Changing a nanobody against a Halomarina CBS domain-containing protein

The target, a CBS domain-containing protein from Halomarina: MALGELTSGAVVSVSPSTPVPTLAERMLAENVRCVVVTEQSRPVGVVTDRELALSLTDAFDVTALDAADLMDEAFAVVHTDACVRDVLQSMHRTASRRATVVDDARRLVGVVTLDQLVATVSRELVETIRAVGPPTQ

The starting nanobody, numbered sequentially along its chain: QVQLQESGGGLVQPGGSLRLSCAASGDIPNKLRNGWYRQSPGKQRELVATIYKGNKALHVYSVKGRFTISRENAKNAWYLQMNSLKPEDTGVYYCHAYTRKGRESWGQGTQVTVSS

Predicted complex (target, then binder):
């Protein structure tokens, strides 16, 4: 199964110098739970809503922070031609629930989440079971 | 597992200074930030200061200008310089390390007492 089918949603990317309040606005406006930090369209980190929310609970002035301060540089990266197994292995290796998808030039193409993968695998399992079918006779 | 150990606490007069140190044992991969928290008698633990991996330091309003967090990566250590101490700064101070995905480590705490 091609990753392109899983990465059809909007991909929100920001520069490393993007202020934290702007990250919050982008996540809300785009209805996404993470943003990818890019340099020249290449991923260098990921900021999740979890990390953003945790920074706000520290009860200090977050306007002094930017994406580079909060980003996880050990994020999962996979190529557009990767199979589900490769993506799951990358997520496991990085302890991530999502992976950035890149092309041959390492430019950001999309994001795939563990939830999307699980939903897809579960749907295909059900379809397989239906195709082999229980005995109707 | 990272273990953290604080030092430098003690009894001090108002207006005095203390320097807290935190030493981390073991490897801290993908450390995102280091911090200091405190717990005053009868109150919940609260953030005092944090320093991010890019060396950007943030301090809560009540200590801004009086306390300074710093870090020494070569020694795997971070510090809290506390100046102009007030009785309300009294409490147990905990060092804190936060790594990816909500993984964190805490020290056992060091007592700071500011009394006249």
């Amino acid at each position: 199964m091609a990753l392109g089918e899983l990465t059809s949603g909007a991909v929100v990317s920001v520069s490393p110098s993007t202020p934290v309040p702007t990250l919050a606005e982008r996540m809300l406006a785009e209805n996404v739970r993470c943003v990818v930090v890019t340099e020249q369209s290449r991923p260098v980190g990921v900021v999740t809503d979890r990390e953003l929310a945790l920074s706000l609970t520290d009860a200090f002035d977050v306007t002094a922070l930017d994406a580079a301060d909060l980003m996880d540089e050990a994020f999962a990266v996979v190529h557009t031609d990767a199979c589900v197994r490769d993506v799951l292995q990358s997520m496991h290796r990085t302890a991530s629930r999502r992976a950035t998808v890149v092309d041959d030039a390492r430019r950001l193409v999309g994001v795939v989440t563990l939830d999307q993968l699980v939903a897809t695998v579960s749907r295909e399992l059900v379809e397989t079971i239906r195709a082999v079918g229980p005995p109707t006779q | 597992q990272v273990q953290l150990q604080e030092s430098g606490g003690g009894l001090v007069q108002p207006g005095g200074s203390l320097r807290l140190s935190c030493a981390a044992s073991g490897d801290i991969p993908n450390k995102l930030r280091n911090g200091w928290y405190r717990q005053s008698p009868g109150k919940q633990r609260e953030l005092v200061a944090t320093i991010y991996k890019g060396n950007k330091a943030l301090h809560v309003y009540s200590v801004k200008g009086r306390f300074t967090i710093s870090r020494e990566n070569a020694k795997n250590a971070w510090y809290l310089q506390m100046n102009s101490l007030k009785p309300e700064d009294t409490g147990v101070y905990y060092c804190h390390a936060y790594t990816r995905k909500g993984r964190e480590s805490w020290g056992q705490g060091t007592q700071v007492t500011v009394s006249s």

Nothing here is measured: every structure and every effect on binding is a model's prediction.

1. Problem: Good or bad for predicted binding: Tyr52Phe/Leu58Phe? Solution: Neither, so the starting design remains the incumbent. In the binder's CDR2, Phe52 keeps tyrosine's contacts with target Leu65 and Asp69 but trades Leu70 for Phe60. Phe58, like leucine, lies against target Phe60 and Leu65, and adds Ala64. This largely hydrophobic patch seems to accept either pair.

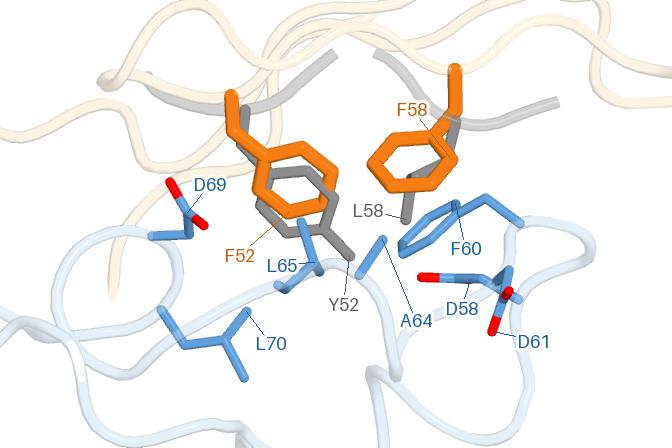
Tyr52Phe/Leu58Phe near target Phe60, Leu65 and Leu70, with old side chains gray, new ones orange and target residues blue. Only one of the repeated predictions is pictured each time, with dashes for its possible hydrogen bonds; only those that persist from model to model count as bonds in the text.

2. Problem: Is Tyr52Gln/Gly102Ser predicted to bind more strongly? Solution: No, more weakly, and the mutant cannot be placed reliably. Tyr52 rests against target Leu65, Asp69 and Leu70, while Gly102 in CDR3 only grazes the target. Exchanging a broad ring for a polar amide is the likelier cause.

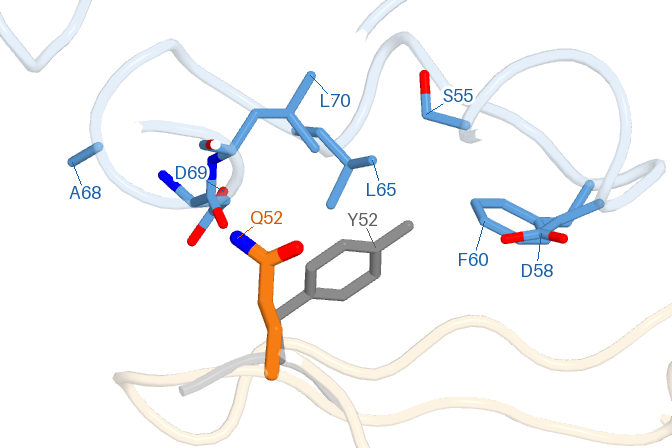
Tyr52Gln, laid onto the incumbent's pose, near target Leu65, Asp69 and Leu70.

3. Problem: What is the predicted effect of Asn30Lys/Arg33Ala, both in CDR1? Solution: Unfavourable: binding is expected to suffer, and no dependable pose emerges. Asn30 hardly reaches the target, but Arg33 forms salt bridges with target Glu51 and Asp58. Alanine cannot, which plausibly explains the loss.

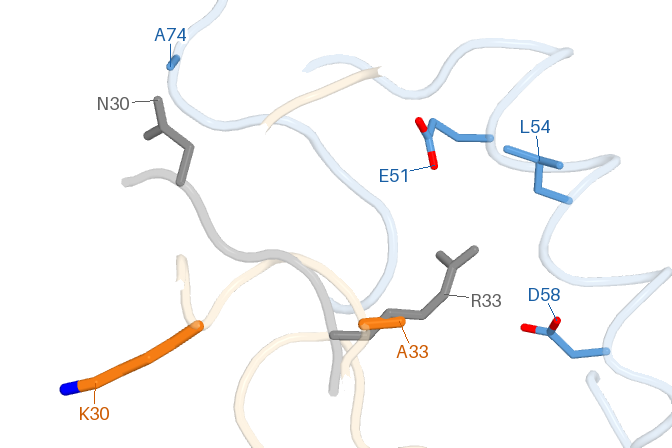
Asn30Lys/Arg33Ala, laid onto the incumbent's pose, near target Glu51, Asp58 and Ala74.

4. Problem: Would swapping the incumbent for Leu58Gln/Tyr98Leu improve predicted binding? Solution: Yes, greatly, and this mutant becomes the incumbent. Gln58 keeps contact with target Phe60 and adds a hydrogen bond to the Asp61 backbone. In CDR3, Leu98 gives up tyrosine's hydrogen bond to target Glu51 but still meets Leu54. Binder Leu32 now reaches target Leu54 and Leu70, and binder Arg33 bonds to the Leu54 backbone. The smaller residue 98 may let CDR1 settle closer, though neither change is tested alone.

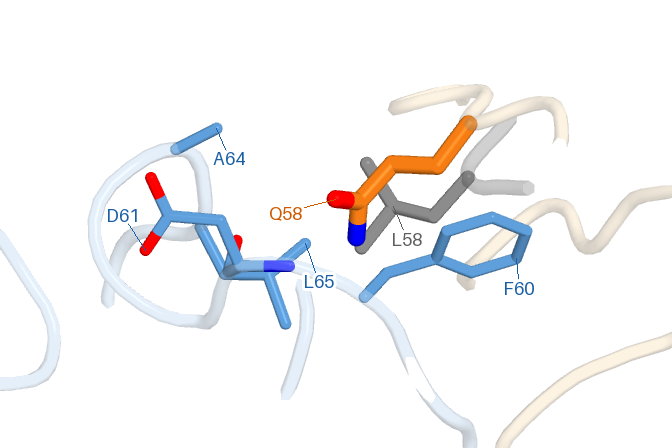
Leu58Gln beside target Phe60, Asp61 and Leu65.

5. Problem: Is Tyr52Leu/Lys101Pro a weaker or stronger predicted partner? Solution: Far weaker, with no trustworthy pose. Leucine lacks both tyrosine's ring and the hydroxyl that now bonds to target Asp58. In CDR3, Lys101 bonds to target Arg50 through its own backbone, which proline could distort. Either change may be responsible.

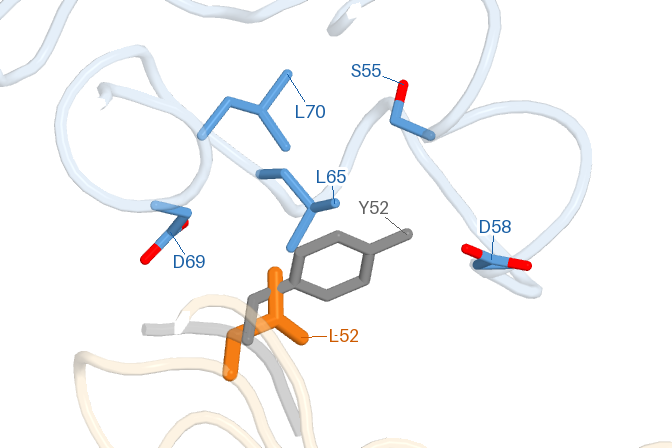
Tyr52Leu near target Asp58, Leu65 and Leu70.

6. Problem: Rate the predicted effect of Thr50Arg/Arg100Lys: helps, hurts, or neutral? Solution: It hurts badly, leaving the pose uncertain. Thr50 in CDR2 sits against target Asp58 and Phe60, where arginine may not fit. Arg100 in CDR3 pairs with target Glu51 and bonds to the Leu70 and Met71 backbone. Lysine keeps the charge but may not reproduce those bonds.

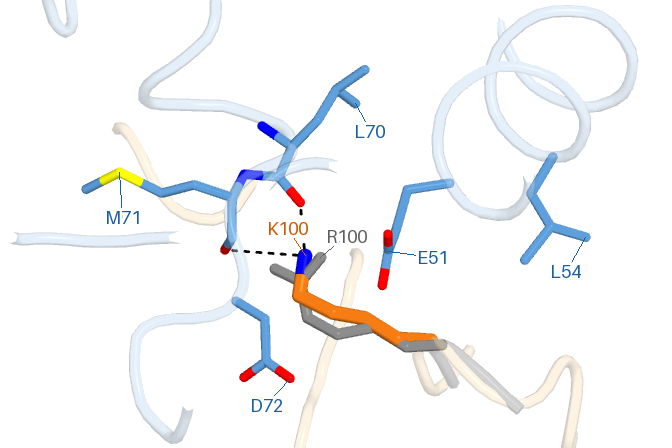
Arg100Lys near target Glu51, Leu70 and Met71.

7. Problem: Good or bad for predicted binding: Lys53Pro/Gly54Arg? Solution: Good, and the incumbent takes both changes. Pro53 forfeits lysine's salt bridge with target Glu73, but Arg54 lies along target Ala68 and Met71, which glycine did not reach. That added surface, or a stiffer CDR2 turn, may outweigh the loss.

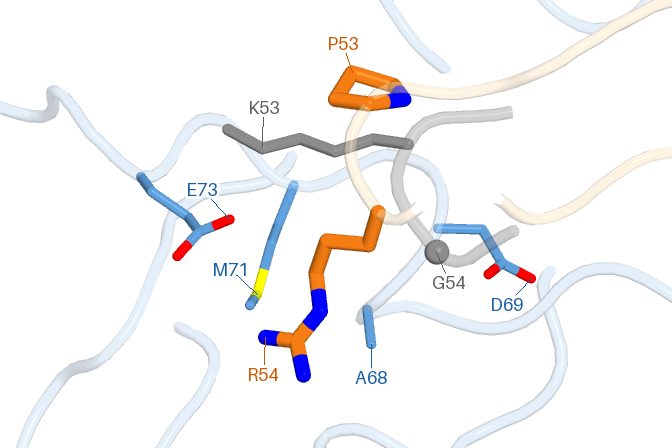
Lys53Pro/Gly54Arg near target Ala68, Met71 and Glu73.

8. Problem: Is Leu32Gly/Tyr52Arg predicted to bind more strongly? Solution: No, much more weakly, and its placement is unresolved. Glycine removes the side chain touching target Leu54, and arginine brings a charge to target Leu65 and Leu70. Both probably sacrifice hydrophobic contact.

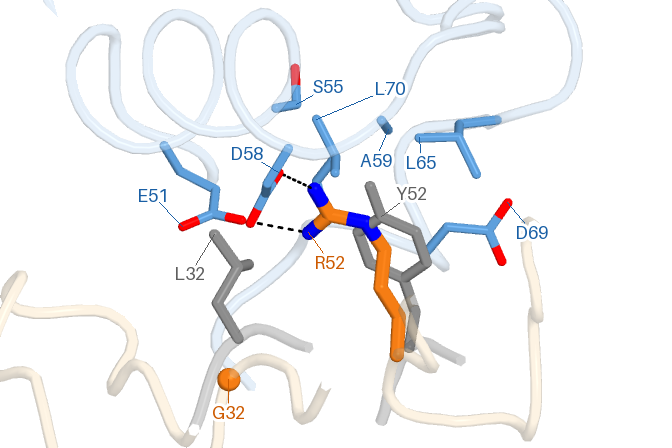
Leu32Gly/Tyr52Arg near target Asp58, Leu65 and Leu70.

9. Problem: What is the predicted effect of Arg33Tyr/Arg54Lys? Solution: Unfavourable: modelled binding declines. Tyr33 hydrogen-bonds to target Asp58 but loses arginine's salt bridge there and its bonds to Thr57 and the Leu54 backbone. Lys54 exchanges target Ala68 and Met71 for a salt bridge with Glu73. The thinner network at binder position 33 looks the costlier part.

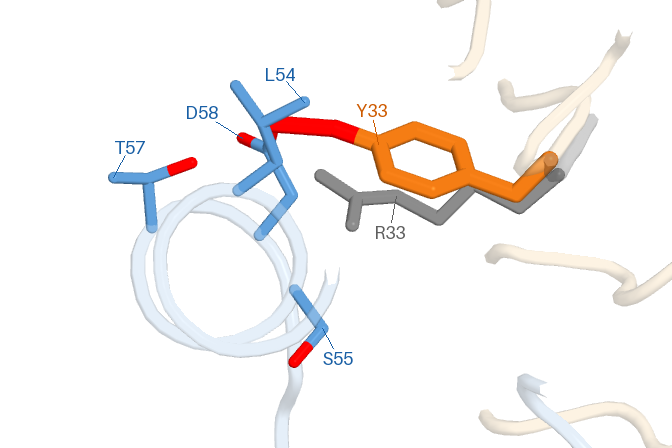
Arg33Tyr beside target Leu54, Thr57 and Asp58.

10. Problem: Would swapping the incumbent for Leu98Phe/Lys101Tyr improve predicted binding? Solution: No, it is a setback. Phe98 meets target Leu54 more fully than leucine does, and Tyr101 adds contact with target Ala95. However, binder Leu32 loses target Leu54, and binder Thr50 loses target Phe60. A ring at 98 may crowd its neighbours, as the original tyrosine perhaps did.

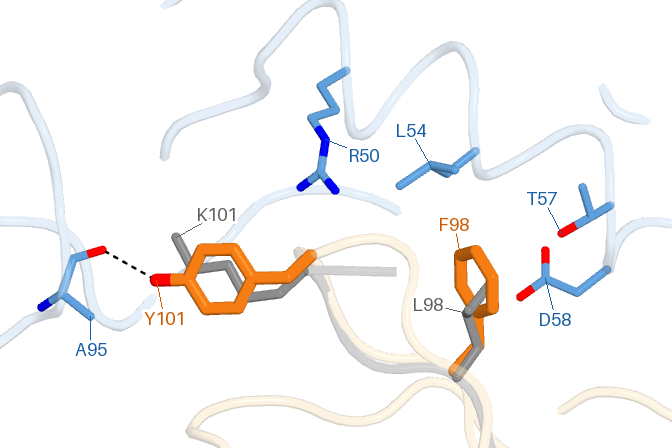
Leu98Phe/Lys101Tyr near target Arg50, Leu54 and Ala95.

11. Problem: Is Leu32Gln/Arg54Pro a weaker or stronger predicted partner? Solution: Much weaker, and no convincing pose is found. Glutamine offers a polar group to the nonpolar target Leu54. Proline removes arginine's reach to target Ala68 and Met71 and, following binder Pro53, may strain the turn.

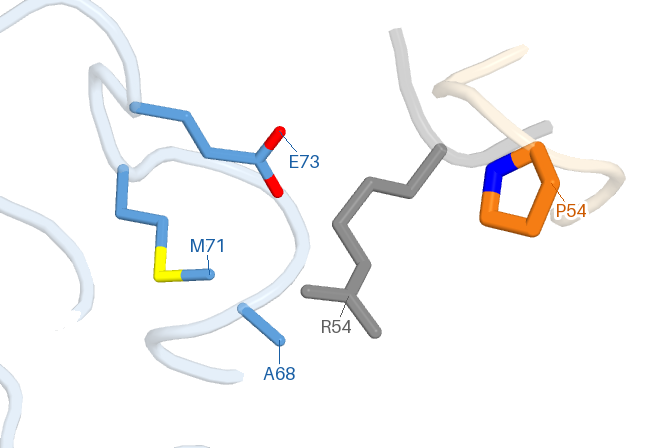
Arg54Pro near target Ala68, Met71 and Glu73.

12. Problem: Rate the predicted effect of Arg33Gln/Gly102Tyr: helps, hurts, or neutral? Solution: It hurts severely. Of arginine's contacts, Gln33 retains only an uncharged hydrogen bond to target Asp58. Tyr102 leans on target Arg50 and Leu54, but binder Lys101 loses its backbone bond to that arginine. Again, a neutral residue seems a poor substitute for Arg33.

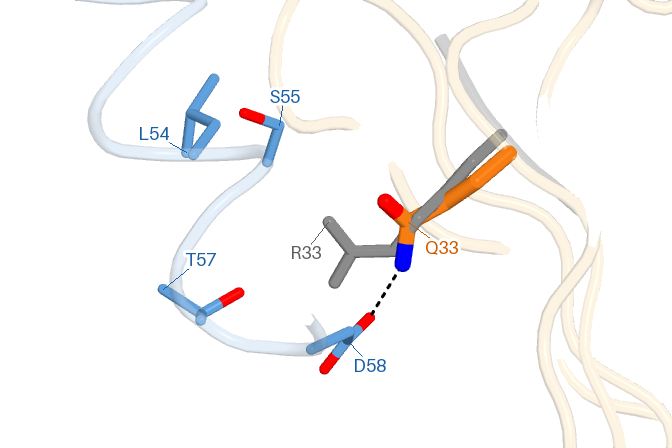
Arg33Gln beside target Leu54, Thr57 and Asp58.

13. Problem: Good or bad for predicted binding: Leu32Lys/Tyr52Leu? Solution: Very bad, with no credible pose. Lysine puts a charge where leucine meets target Leu54, and Leu52 removes the ring from target Leu65 and Leu70. Since Phe52 is tolerated, that ring may matter more than hydrophobicity alone.

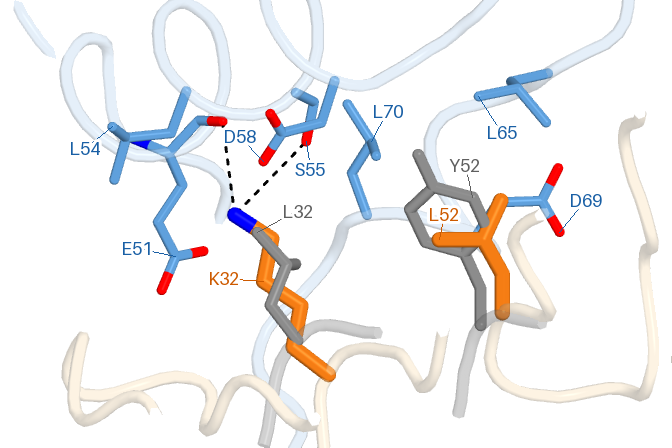
Leu32Lys/Tyr52Leu near target Leu54, Leu65 and Leu70.

14. Problem: Is Lys31Leu/Lys56Arg predicted to bind more strongly? Solution: Yes, and it becomes the incumbent. Binder position 31 makes no lasting contact either way. In CDR2, Arg56 drops lysine's bond to the target Ala64 backbone but stays against Leu65 and forms salt bridges with Asp66 and Asp69. Its broad charged group plausibly suits those acids. Binder Asn30 also gains a bond to target Asp72, so an indirect contribution from Leu31 remains possible.

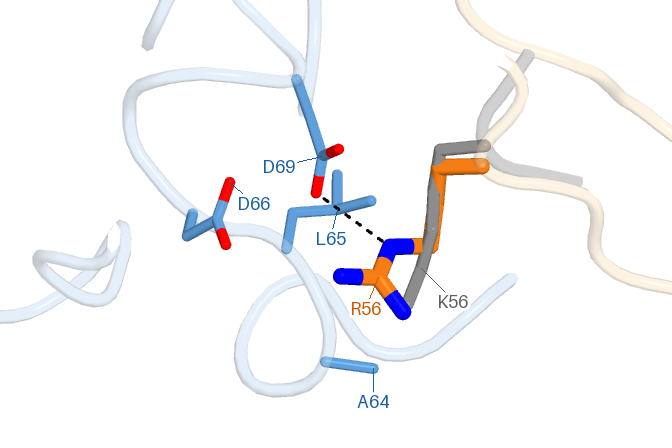
Lys56Arg beside target Leu65, Asp66 and Asp69.

15. Problem: What is the predicted effect of Leu32Trp/Arg100His? Solution: Neutral: modelled binding is about the same, and the incumbent stays. Trp32 keeps target Leu54 and Leu70, reaches Glu51 and bonds to the Asp69 backbone. His100 replaces the salt bridge to target Glu51 with a hydrogen bond and keeps the Met71 backbone bond. Gains and losses may cancel.

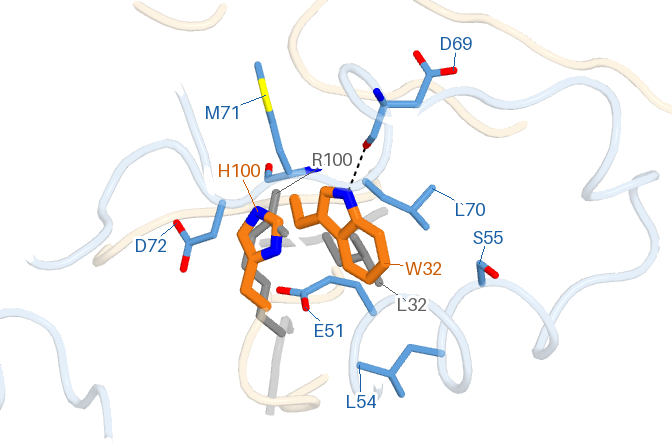
Leu32Trp/Arg100His near target Glu51, Leu54, Leu70 and Met71.

16. Problem: Would swapping the incumbent for Thr50Ser/Arg54Lys improve predicted binding? Solution: No, it is a lateral move and is not kept. Ser50 still touches target Phe60 and adds a hydrogen bond to Asp58. Lys54 loses target Ala68 and Met71 but preserves the Glu73 salt bridge that Arg54 now makes. Lysine seems acceptable here, which points to Arg33Tyr as the trouble in mutant 9.

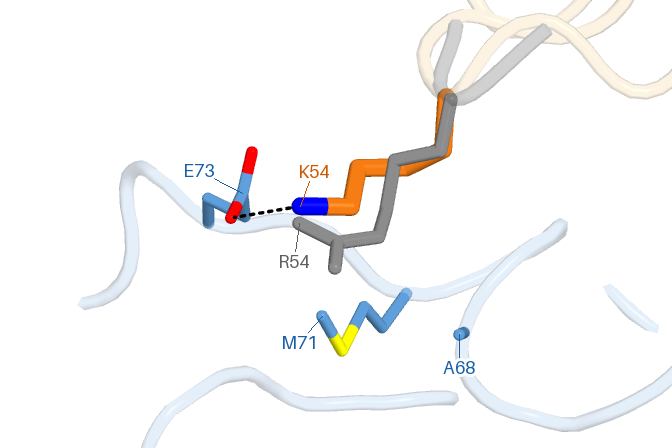
Arg54Lys near target Ala68, Met71 and Glu73.

17. Problem: Is Thr50Leu/Arg100Tyr a weaker or stronger predicted partner? Solution: Far weaker. Leu50 loses target Phe60, and Tyr100 touches target Glu51 without a salt bridge. Binder Arg33 also loses its bond to the target Leu54 backbone. Because the His100 mutant copes without that salt bridge, excess bulk at either position is a plausible cause.

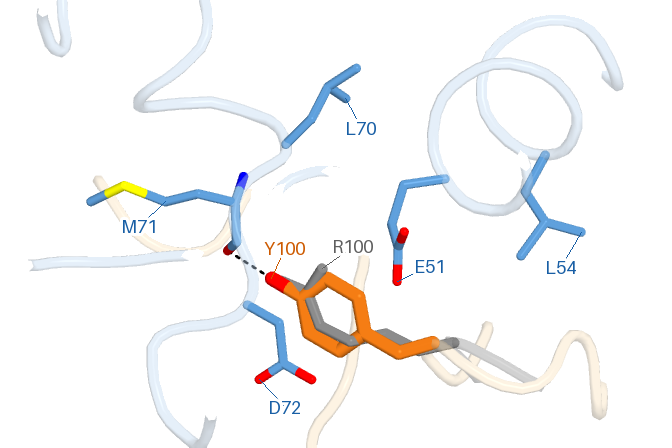
Arg100Tyr near target Glu51, Met71 and Asp72.

The best design is mutant 14, which carries Lys31Leu/Lys53Pro/Gly54Arg/Lys56Arg/Leu58Gln/Tyr98Leu. Its interface is modelled with confidence, and its predicted binding is far better than the start's.

Its sequence: QVQLQESGGGLVQPGGSLRLSCAASGDIPNLLRNGWYRQSPGKQRELVATIYPRNRAQHVYSVKGRFTISRENAKNAWYLQMNSLKPEDTGVYYCHALTRKGRESWGQGTQVTVSS

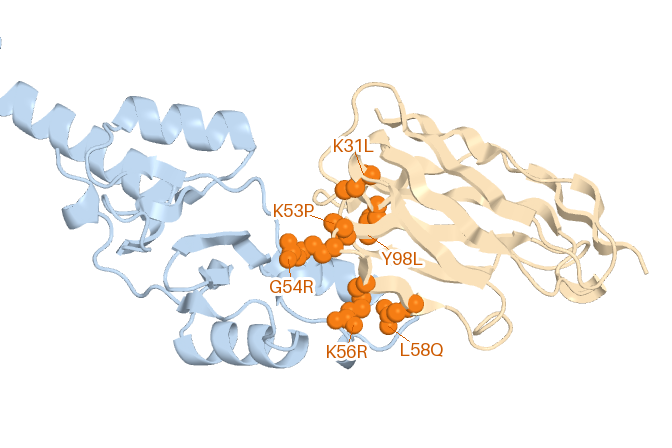
The final complex, with the target pale blue, the binder pale orange and side chains that differ from the start as orange spheres.

The predictions favour a binder that covers this target's hydrophobic residues and meets the surrounding acids with positive charge. On the hydrophobic side, they favour an aromatic ring at binder position 52 against target Leu65, and leucine or tryptophan at 32 against target Leu54 and Leu70. Beside target Phe60 they favour small threonine or serine at 50, along with Gln58, which enters together with Leu98.

For the acids, they favour binder Arg33 by target Asp58, Arg56 by target Asp66 and Asp69, and arginine or lysine at 54 by target Glu73. Binder Arg100 links target Glu51 to the Leu70 and Met71 backbone, although histidine serves alongside Trp32.

They disfavour replacing Arg33, losing the ring at 52, glycine or polar residues at 32, bulk at 50, a ring at 98, and proline at 54 or 101. Since all changes come in pairs, each single-position preference remains an inference.